The target is archease from a Candidatus Woesearchaeota archaeon.

Target sequence: MKSKIEEITLKANAESLEKTFSKMATELYNLVIEVEEIDLISTRTIILRSRDLKNLLYQFLKRLFDLANNDLFVLSSVKSLTIEQISEEYMLNSILIGDKMKPEYKVKDIIKQITDRNILIKEDLQGTHAQINLVIERRNVQEENKNEV

Starting minibinder sequence: MEELSEEEREIAREAEEMADEIMEEVERRGISGLFAVLFAEEALASVEDPRLQSYALRVVIERLERWLERRR

This is the structural model for those sequences.
């Protein structure tokens, strides 16, 4: 079994900040499992506060990563996500729905680290954009029996 | 009350032994969560009997769950 460690940029675009955060969550989990195959059995709640949106995104994805590793929770979808500004802080409140890990769910790749590199949140004519870099381990990489040119 | 056949009991016993070996290696390597599940899937990939393979993986996942619950 061969594996490869690489740093990638996870990106999402949606019509609002809240939907962009939600899409980042499902895109993150789609690297690890097939979210469309996950049963809707249990929920998890994430509540976070941060003075800046970039750190809020980082902490949100870190919490999602921790759910997979410390709670064996596998995400199917984000049931709700709100971001409110209260005084000098943003407050994120999210309800996630999915399941606990079981043998029927196949793990694809492994997220090694949520980094604090290349974090961007911006709005333009196409909507809200977010990105952040991850370190991942690709599993089951097959090399073709051909000369690399 | 339904009893397991002799063959089913032997498969379960062998699955528990394989899960023990896998969990020891998981602990030695300091891996957890879904990475530990992936490690177990890879370790069991060569097992020819799919009943044993599936049973052992289920045992590993259950042990990981119990371990995490005790830390709460």
């Amino acid at each position: 079994m061969k594996s490869k460690i690489e740093e990638i940029t996870l990106k999402a675009n949606a019509e609002s900040l809240e939907k962009t955060f939600s899409k980042m969550a499902t895109e993150l989990y789609n690297l690890v499992i097939e979210v469309e195959e996950i049963d809707l059995i249990s929920t998890r709640t994430i509540i976070l506060r941060s003075r800046d949106l970039k750190n809020l995104l980082y902490q949100f994805l870190k919490r999602l990563f921790d759910l997979a590793n410390n709670d064996l929770f596998v995400l199917s979808s984000v049931k709700s996500l709100t971001i409110e500004q209260i005084s000098e802080e943003y407050m994120l409140n999210s309800i996630l729905i999915g399941d606990k890990m079981k043998p029927e769910y196949k793990v694809k790749d492994i997220i090694k680290q949520i980094t604090d590199r290349n974090i961007l949140i911006k709005e333009d004519l196409q909507g809200t954009h977010a990105q952040i870099n991850l370190v991942i381990e690709r599993r089951n990489v097959q090399e073709e029996n051909k000369n690399e040119v | 009350m339904e009893e397991l056949s002799e063959e089913e009991r032997e498969i379960a016993r062998e699955a528990e032994e394989m899960a023990d070996e896998i969990m020891e290696e998981v602990e030695r390597r300091g891996i957890s969560g879904l990475f530990a599940v992936l490690f177990a899937e890879e370790a069991l990939a060569s097992v020819e009997d799919p009943r044993l393979q599936s049973y052992a993986l289920r045992v590993v996942i259950e042990r990981l769950e119990r371990w995490l619950e005790r830390r709460r």

None of these binders was made or tested, and all structures and effects on binding are predictions.

## Design 1

Leu38Arg made the binder far more likely to bind, by the model. In the binder's second helix, Leu38 had packed against the target's Val107, Ile110 and Arg139. Arginine kept that packing and reached the target's Glu137, forming a salt bridge and a hydrogen bond to its backbone. Binder Glu41 also paired with target Arg139, though binder Gly33 lost a backbone hydrogen bond to Asn69. Arginine probably suited the site because its long stem can cover nonpolar groups while its charged tip meets an acid. This became the best design so far.

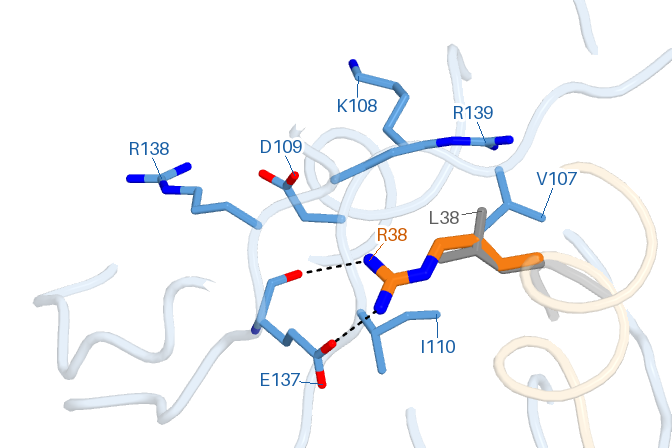
Leu38Arg, with the old side chain gray, the new one orange, and target residues including Val107, Ile110, Glu137 and Arg139 blue. The close-ups each come from a single predicted structure, whose polar contacts are dashed; some don't hold up in repeat predictions, and the text doesn't count them.

## Design 2

With Ile22Val + Glu41Gln, the model judged binding more likely, and both replacements were kept. Position 22, in the first helix, had no lasting target contact either way. Gln41 gave up the salt bridge to target Arg139 but hydrogen-bonded to the backbone of Tyr105 as well as Val107. Binder Arg38 also bonded to the target's Lys108 backbone. An amide can both donate and accept hydrogen bonds, which may suit this loop, though neither replacement was tried alone.

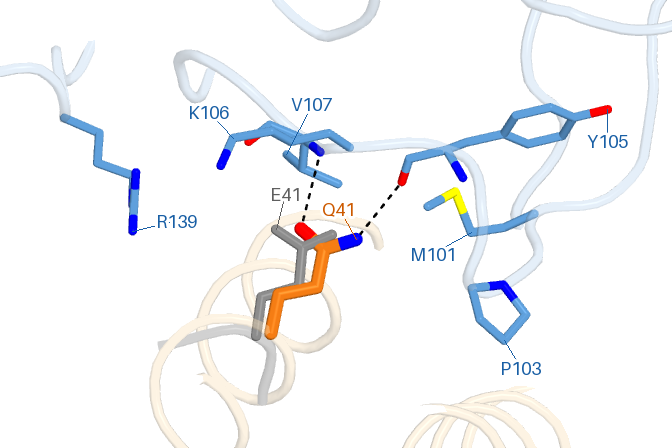
Glu41Gln beside target Tyr105, Val107 and Arg139.

## Design 3

Leu34Thr + Ile61Tyr was far less likely to bind than the best design so far, by the model, and was discarded. Leu34, in the second helix, had rested on the target's Ala68, Leu72 and Met101. The shorter threonine lost Leu72 but bonded to the backbones of Ala68 and Phe73. In the third helix, Tyr61 bonded to the target's Met101 backbone but lost the packing on Lys102. Binder Arg38 also lost its salt bridge to Glu137. The new hydrogen bonds apparently could not offset the disturbed fit.

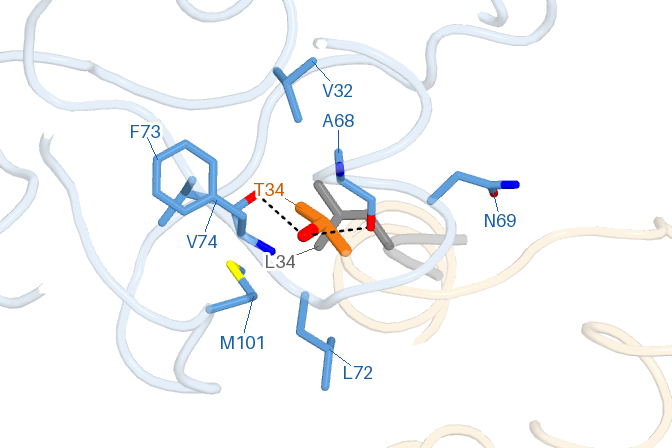
Leu34Thr among target Ala68, Asn69, Leu72, Phe73 and Met101.

## Design 4

Leu64Ile left the modelled likelihood of binding about the same. Leucine at this third-helix position had only grazed the target's Leu72, whereas isoleucine packed against it. The closer contact brought no clear benefit, and Leu64 stayed.

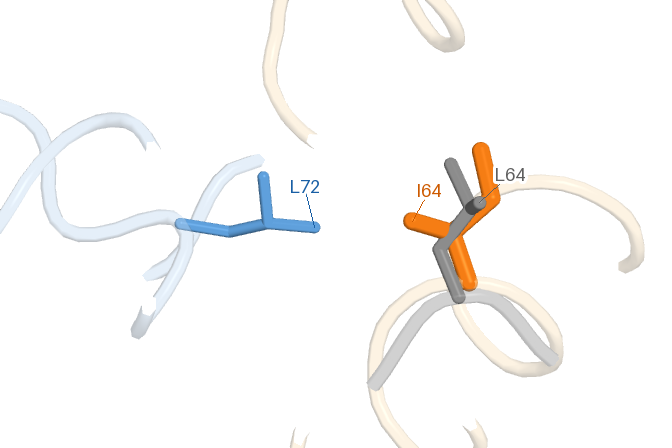
Leu64Ile next to target Leu72.

## Design 5

The model rated Ile61Val + Leu68Ile less likely to bind, so neither third-helix replacement was retained. Ile61 had spanned the target's Met101, Lys102 and Pro103, but valine, one carbon smaller, reached only Pro103. Ile68 kept leucine's contacts with target Asn70 and Leu72 and added Asp71. Reduced coverage of the loop by position 61 was a plausible cause, although the change at 68 may have contributed.

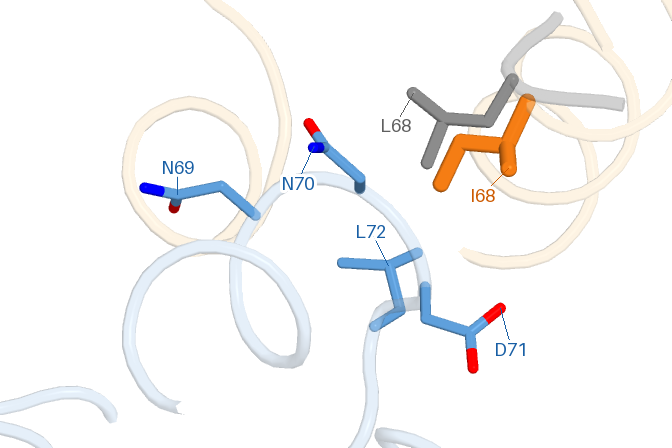
Leu68Ile against target Asn70, Asp71 and Leu72.

## Design 6

Leu34Met + Tyr55Glu was more likely to bind, by the model, and became the best design so far. Met34 preserved leucine's packing on target Ala68, Leu72 and Met101, along with its backbone's hydrogen bond to Asn69, and extended to Val32. Binder Val37 gained contact with Leu72, while binder Arg58 lost its salt bridge to Glu104. Flexible, unbranched methionine may have fitted this nonpolar patch more fully. Position 55, in the third helix, stayed clear of the target, but an indirect effect remained possible.

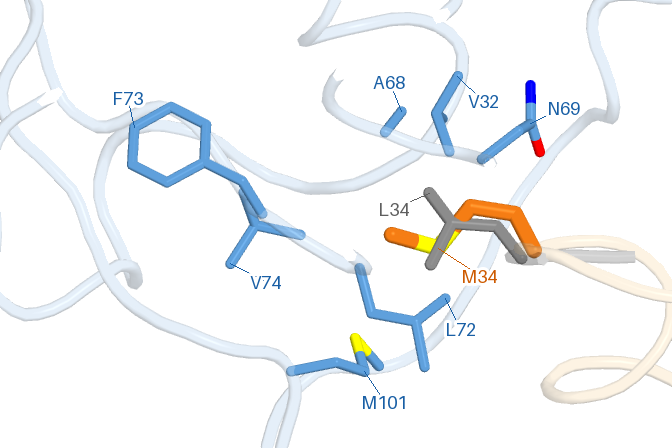
Leu34Met with target Val32, Ala68, Leu72 and Met101.

## Design 7

Arg38Ala + Arg66Ala lowered the predicted likelihood of binding and was dropped. Ala38 still touched target Val107 and Ile110, and its backbone bonded to Arg139, but the Glu137 salt bridge and the hydrogen bond to the Lys108 backbone disappeared. Since position 66, in the third helix, made no persistent contact before or after, the losses at 38 were the likelier explanation.

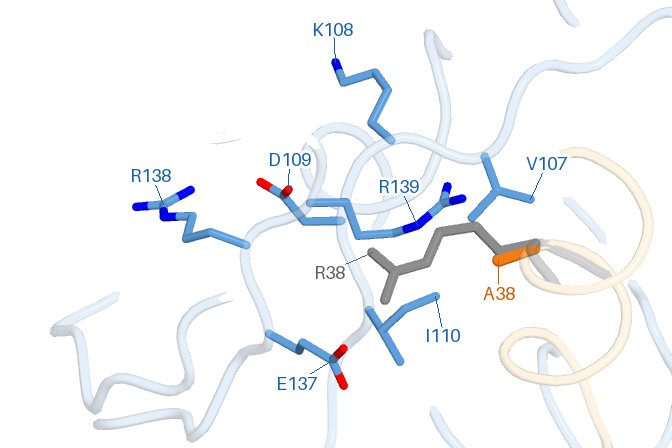
Arg38Ala near target Val107, Lys108, Ile110 and Glu137.

## Design 8

By the model, Phe35Leu + Arg38Tyr was about as likely to bind as the best design so far, which stayed in place. In the second helix, Leu35 packed on target Ile110 as phenylalanine had. Tyr38 lost arginine's links to target Lys108, Ile110 and Glu137, but packed on Val107 and Arg139 and bonded to the Arg139 backbone. It also removed a positive charge close to Arg139. These gains may have balanced the losses, so the salt bridge did not appear indispensable.

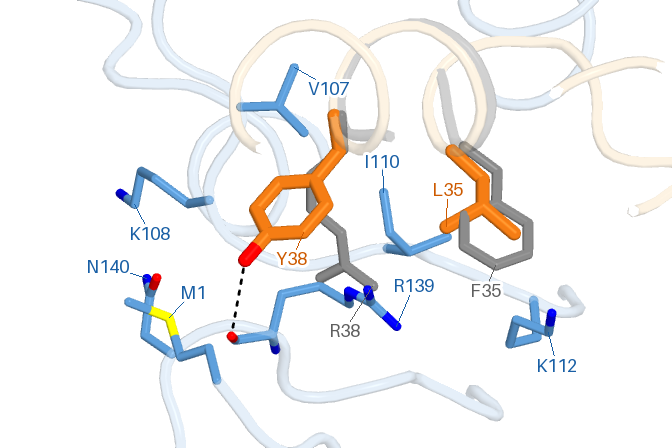
Arg38Tyr + Phe35Leu with target Val107, Ile110, Lys112 and Arg139.

## Design 9

Binding became far less likely in the model with Gly33Ser + Met34Tyr, and both were rejected. Gly33, in the loop before the second helix, had only brushed the target, while serine hydrogen-bonded to Ala68 and Asn69. Tyr34 kept target Val32 and Ala68 but shifted toward Ile110 and Ile111, giving up Leu72, Met101 and the bond to Asn69. The rigid ring may have fitted poorly where methionine could bend, or the loop may have needed glycine's flexibility.

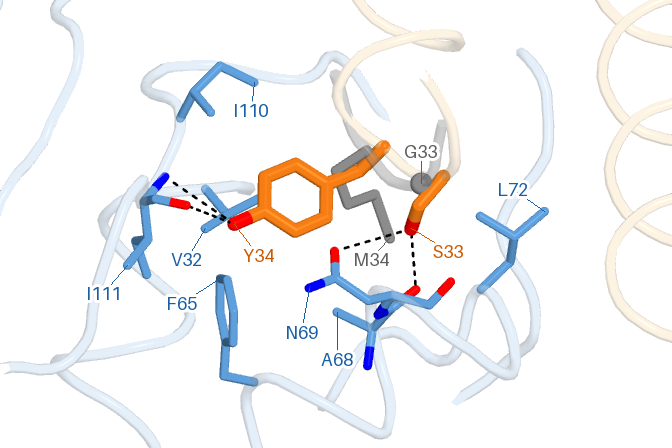
Met34Tyr + Gly33Ser amid target Val32, Ala68, Asn69, Leu72, Ile110 and Ile111.

## Design 10

Arg38Phe + Glu42Gln came out far less likely to bind, by the model, and was set aside. Phe38 packed on target Val107, Ile110 and Arg139 but, lacking arginine's charge or tyrosine's hydroxyl, made no polar bond. One helical turn along, Glu42 had formed a salt bridge with Arg139, and glutamine offered only a hydrogen bond. Binder Met34 also slipped off target Val32. Losing the charge pairing with both Glu137 and Arg139 probably contributed to the large drop.

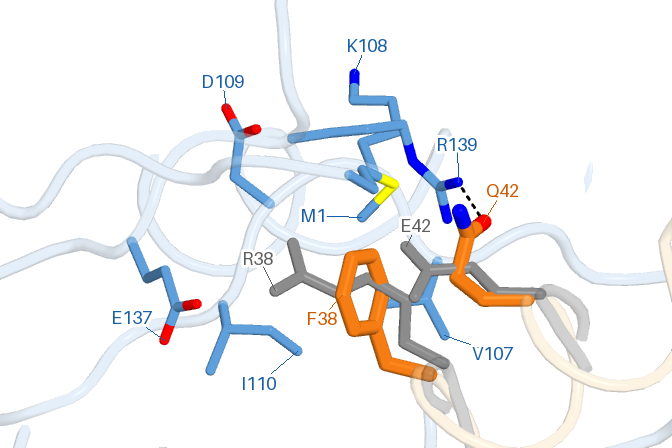
Arg38Phe + Glu42Gln facing target Val107, Ile110, Glu137 and Arg139.

## Design 11

Arg58Gln + Ile61Met gave a binder that the model found less likely to bind, and it was not carried forward. Gln58 still lay against target Pro103, and Met61 still covered Met101, Lys102 and Pro103. Binder Glu65 even gained a salt bridge to target Lys100. The contacts did not explain the decline.

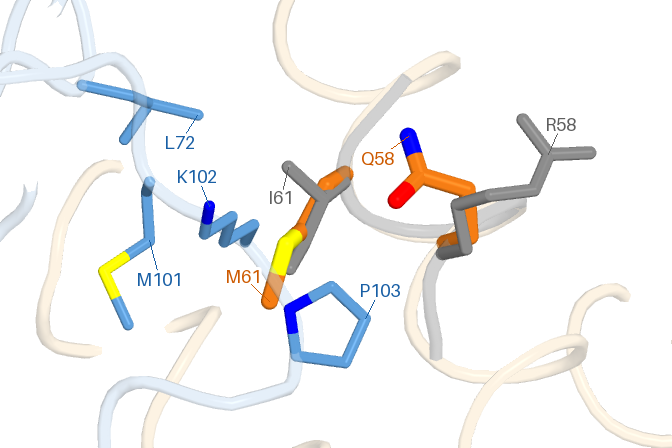
Ile61Met + Arg58Gln along target Met101, Lys102 and Pro103.

## Design 12

For Gly33Ala + Arg38Leu, the predicted chance of binding fell, and the best design so far was unchanged. Ala33 packed on target Leu72, but the backbone of binder Met34 lost its bond to Asn69. Restoring leucine at 38 preserved nonpolar packing while removing the bonds to target Glu137 and Lys108. This agreed with design 1, although alanine's share in the result was unknown.

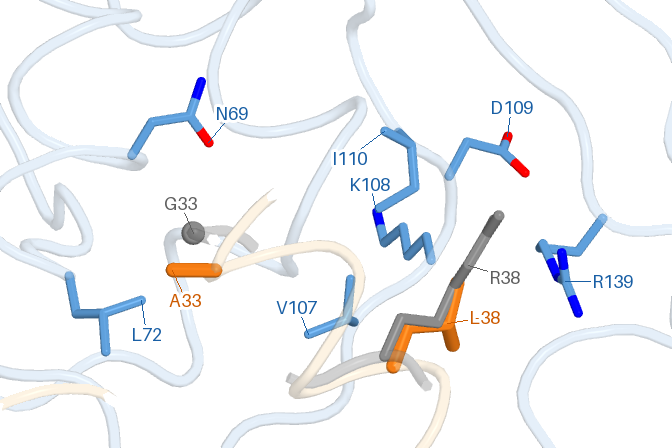
Arg38Leu + Gly33Ala with target Asn69, Leu72, Val107, Ile110 and Arg139.

## Design 13

Leu57Val made binding neither clearly more nor less likely, by the model. Both side chains packed from the third helix onto target Pro103. Elsewhere, binder Val37 lost contact with Leu72, and binder Gln41 stopped packing on Val107. Position 57 seemed to tolerate a smaller nonpolar residue, but leucine was retained.

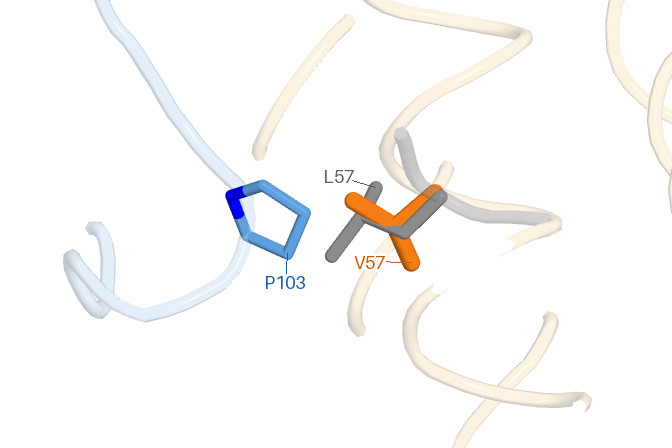
Leu57Val beside target Pro103.

## Design 14

Phe35Glu + Ser54His raised the modelled likelihood of binding and became the best design so far. Glu35 kept the packing on target Ile110 and added a salt bridge to Lys112 on the same strand, despite lying near the like-charged Glu137. In the third helix, Ser54 had scarcely reached target Pro103, whereas histidine packed on it and hydrogen-bonded to Glu104. Each replacement added a polar bond without sacrificing its position's packing, and either or both could have produced the gain.

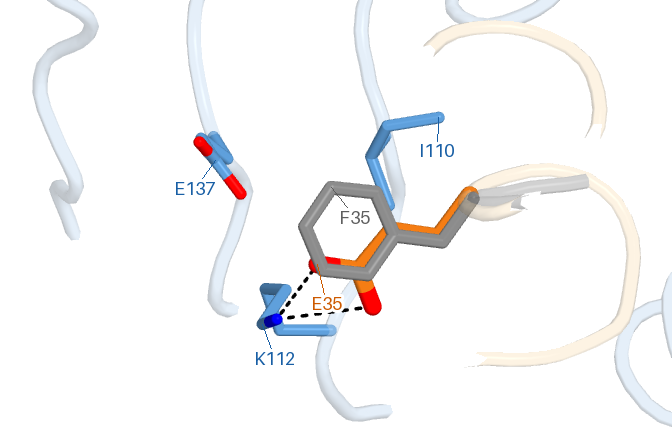
Phe35Glu with target Ile110, Lys112 and Glu137.

## Design 15

After Arg72Lys, the binder was about equally likely to bind, by the model. At the binder's C-terminus, lysine preserved the salt bridge to target Asp71 but lost the hydrogen bond to the Asn70 backbone. That bond apparently mattered little, and Arg72 remained.

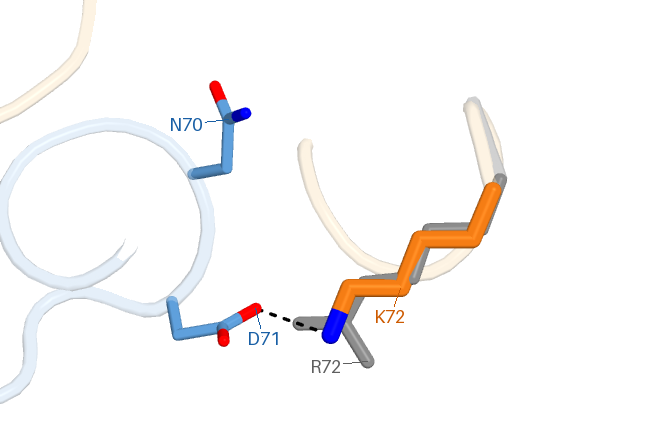
Arg72Lys near target Asn70 and Asp71.

## Design 16

Met34Ser + Arg58Met proved less likely to bind in the model and was not adopted. Ser34 kept its backbone's bond to target Asn69 but lost all of methionine's packing on Val32, Ala68 and Met101. Met58 touched target Pro103 as arginine had. Uncovering the nonpolar patch was the most evident cost, though a contribution from position 58 could not be excluded.

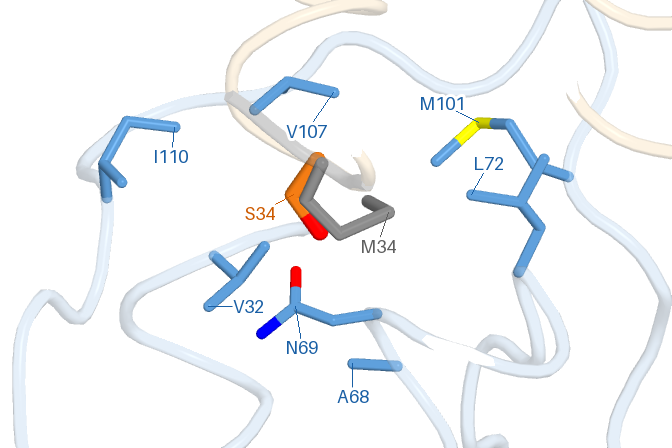
Met34Ser among target Val32, Ala68, Asn69 and Met101.

## What the predictions favor

Design 14 was the best overall and, by the model, far more likely to bind than the starting binder. It carried Ile22Val + Leu34Met + Phe35Glu + Leu38Arg + Glu41Gln + Ser54His + Tyr55Glu.

Final sequence: MEELSEEEREIAREAEEMADEVMEEVERRGISGMEAVRFAQEALASVEDPRLQHEALRVVIERLERWLERRR

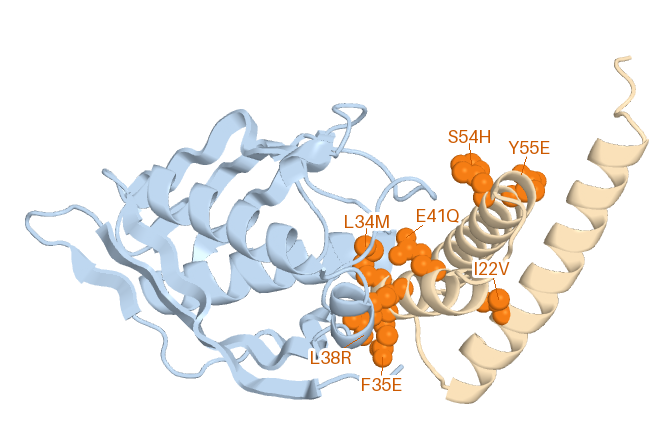
The final complex, with the target pale blue, the binder pale orange and the side chains that differ from the start as orange spheres.

The predictions favored side chains that packed on the target and also met a nearby polar partner. In the binder's second helix, the clearest case was Arg38, lying over target Val107 and Ile110 and pairing with Glu137. The best design also used acids at 35 and 42 opposite target Lys112 and Arg139, and an amide at 41 for the loop backbone. Position 34 did best with a flexible nonpolar side chain against target Val32, Ala68 and Met101, with Val37 covering Met101 and Val107.

In the third helix, the favored arrangement placed Ile61 across target Met101 to Pro103, nonpolar residue 57 and Arg58 on Pro103, and His54 within reach of Glu104. A positive residue at binder position 72 paired with target Asp71.

The predictions argued against small polar residues or tyrosine at 34, purely nonpolar residues at 38, and replacing Gly33, Glu42, Arg58 or Ile61. Most of these warnings came from paired replacements, so individual blame remained uncertain. Extra hydrogen bonds were not enough when the surrounding packing was lost.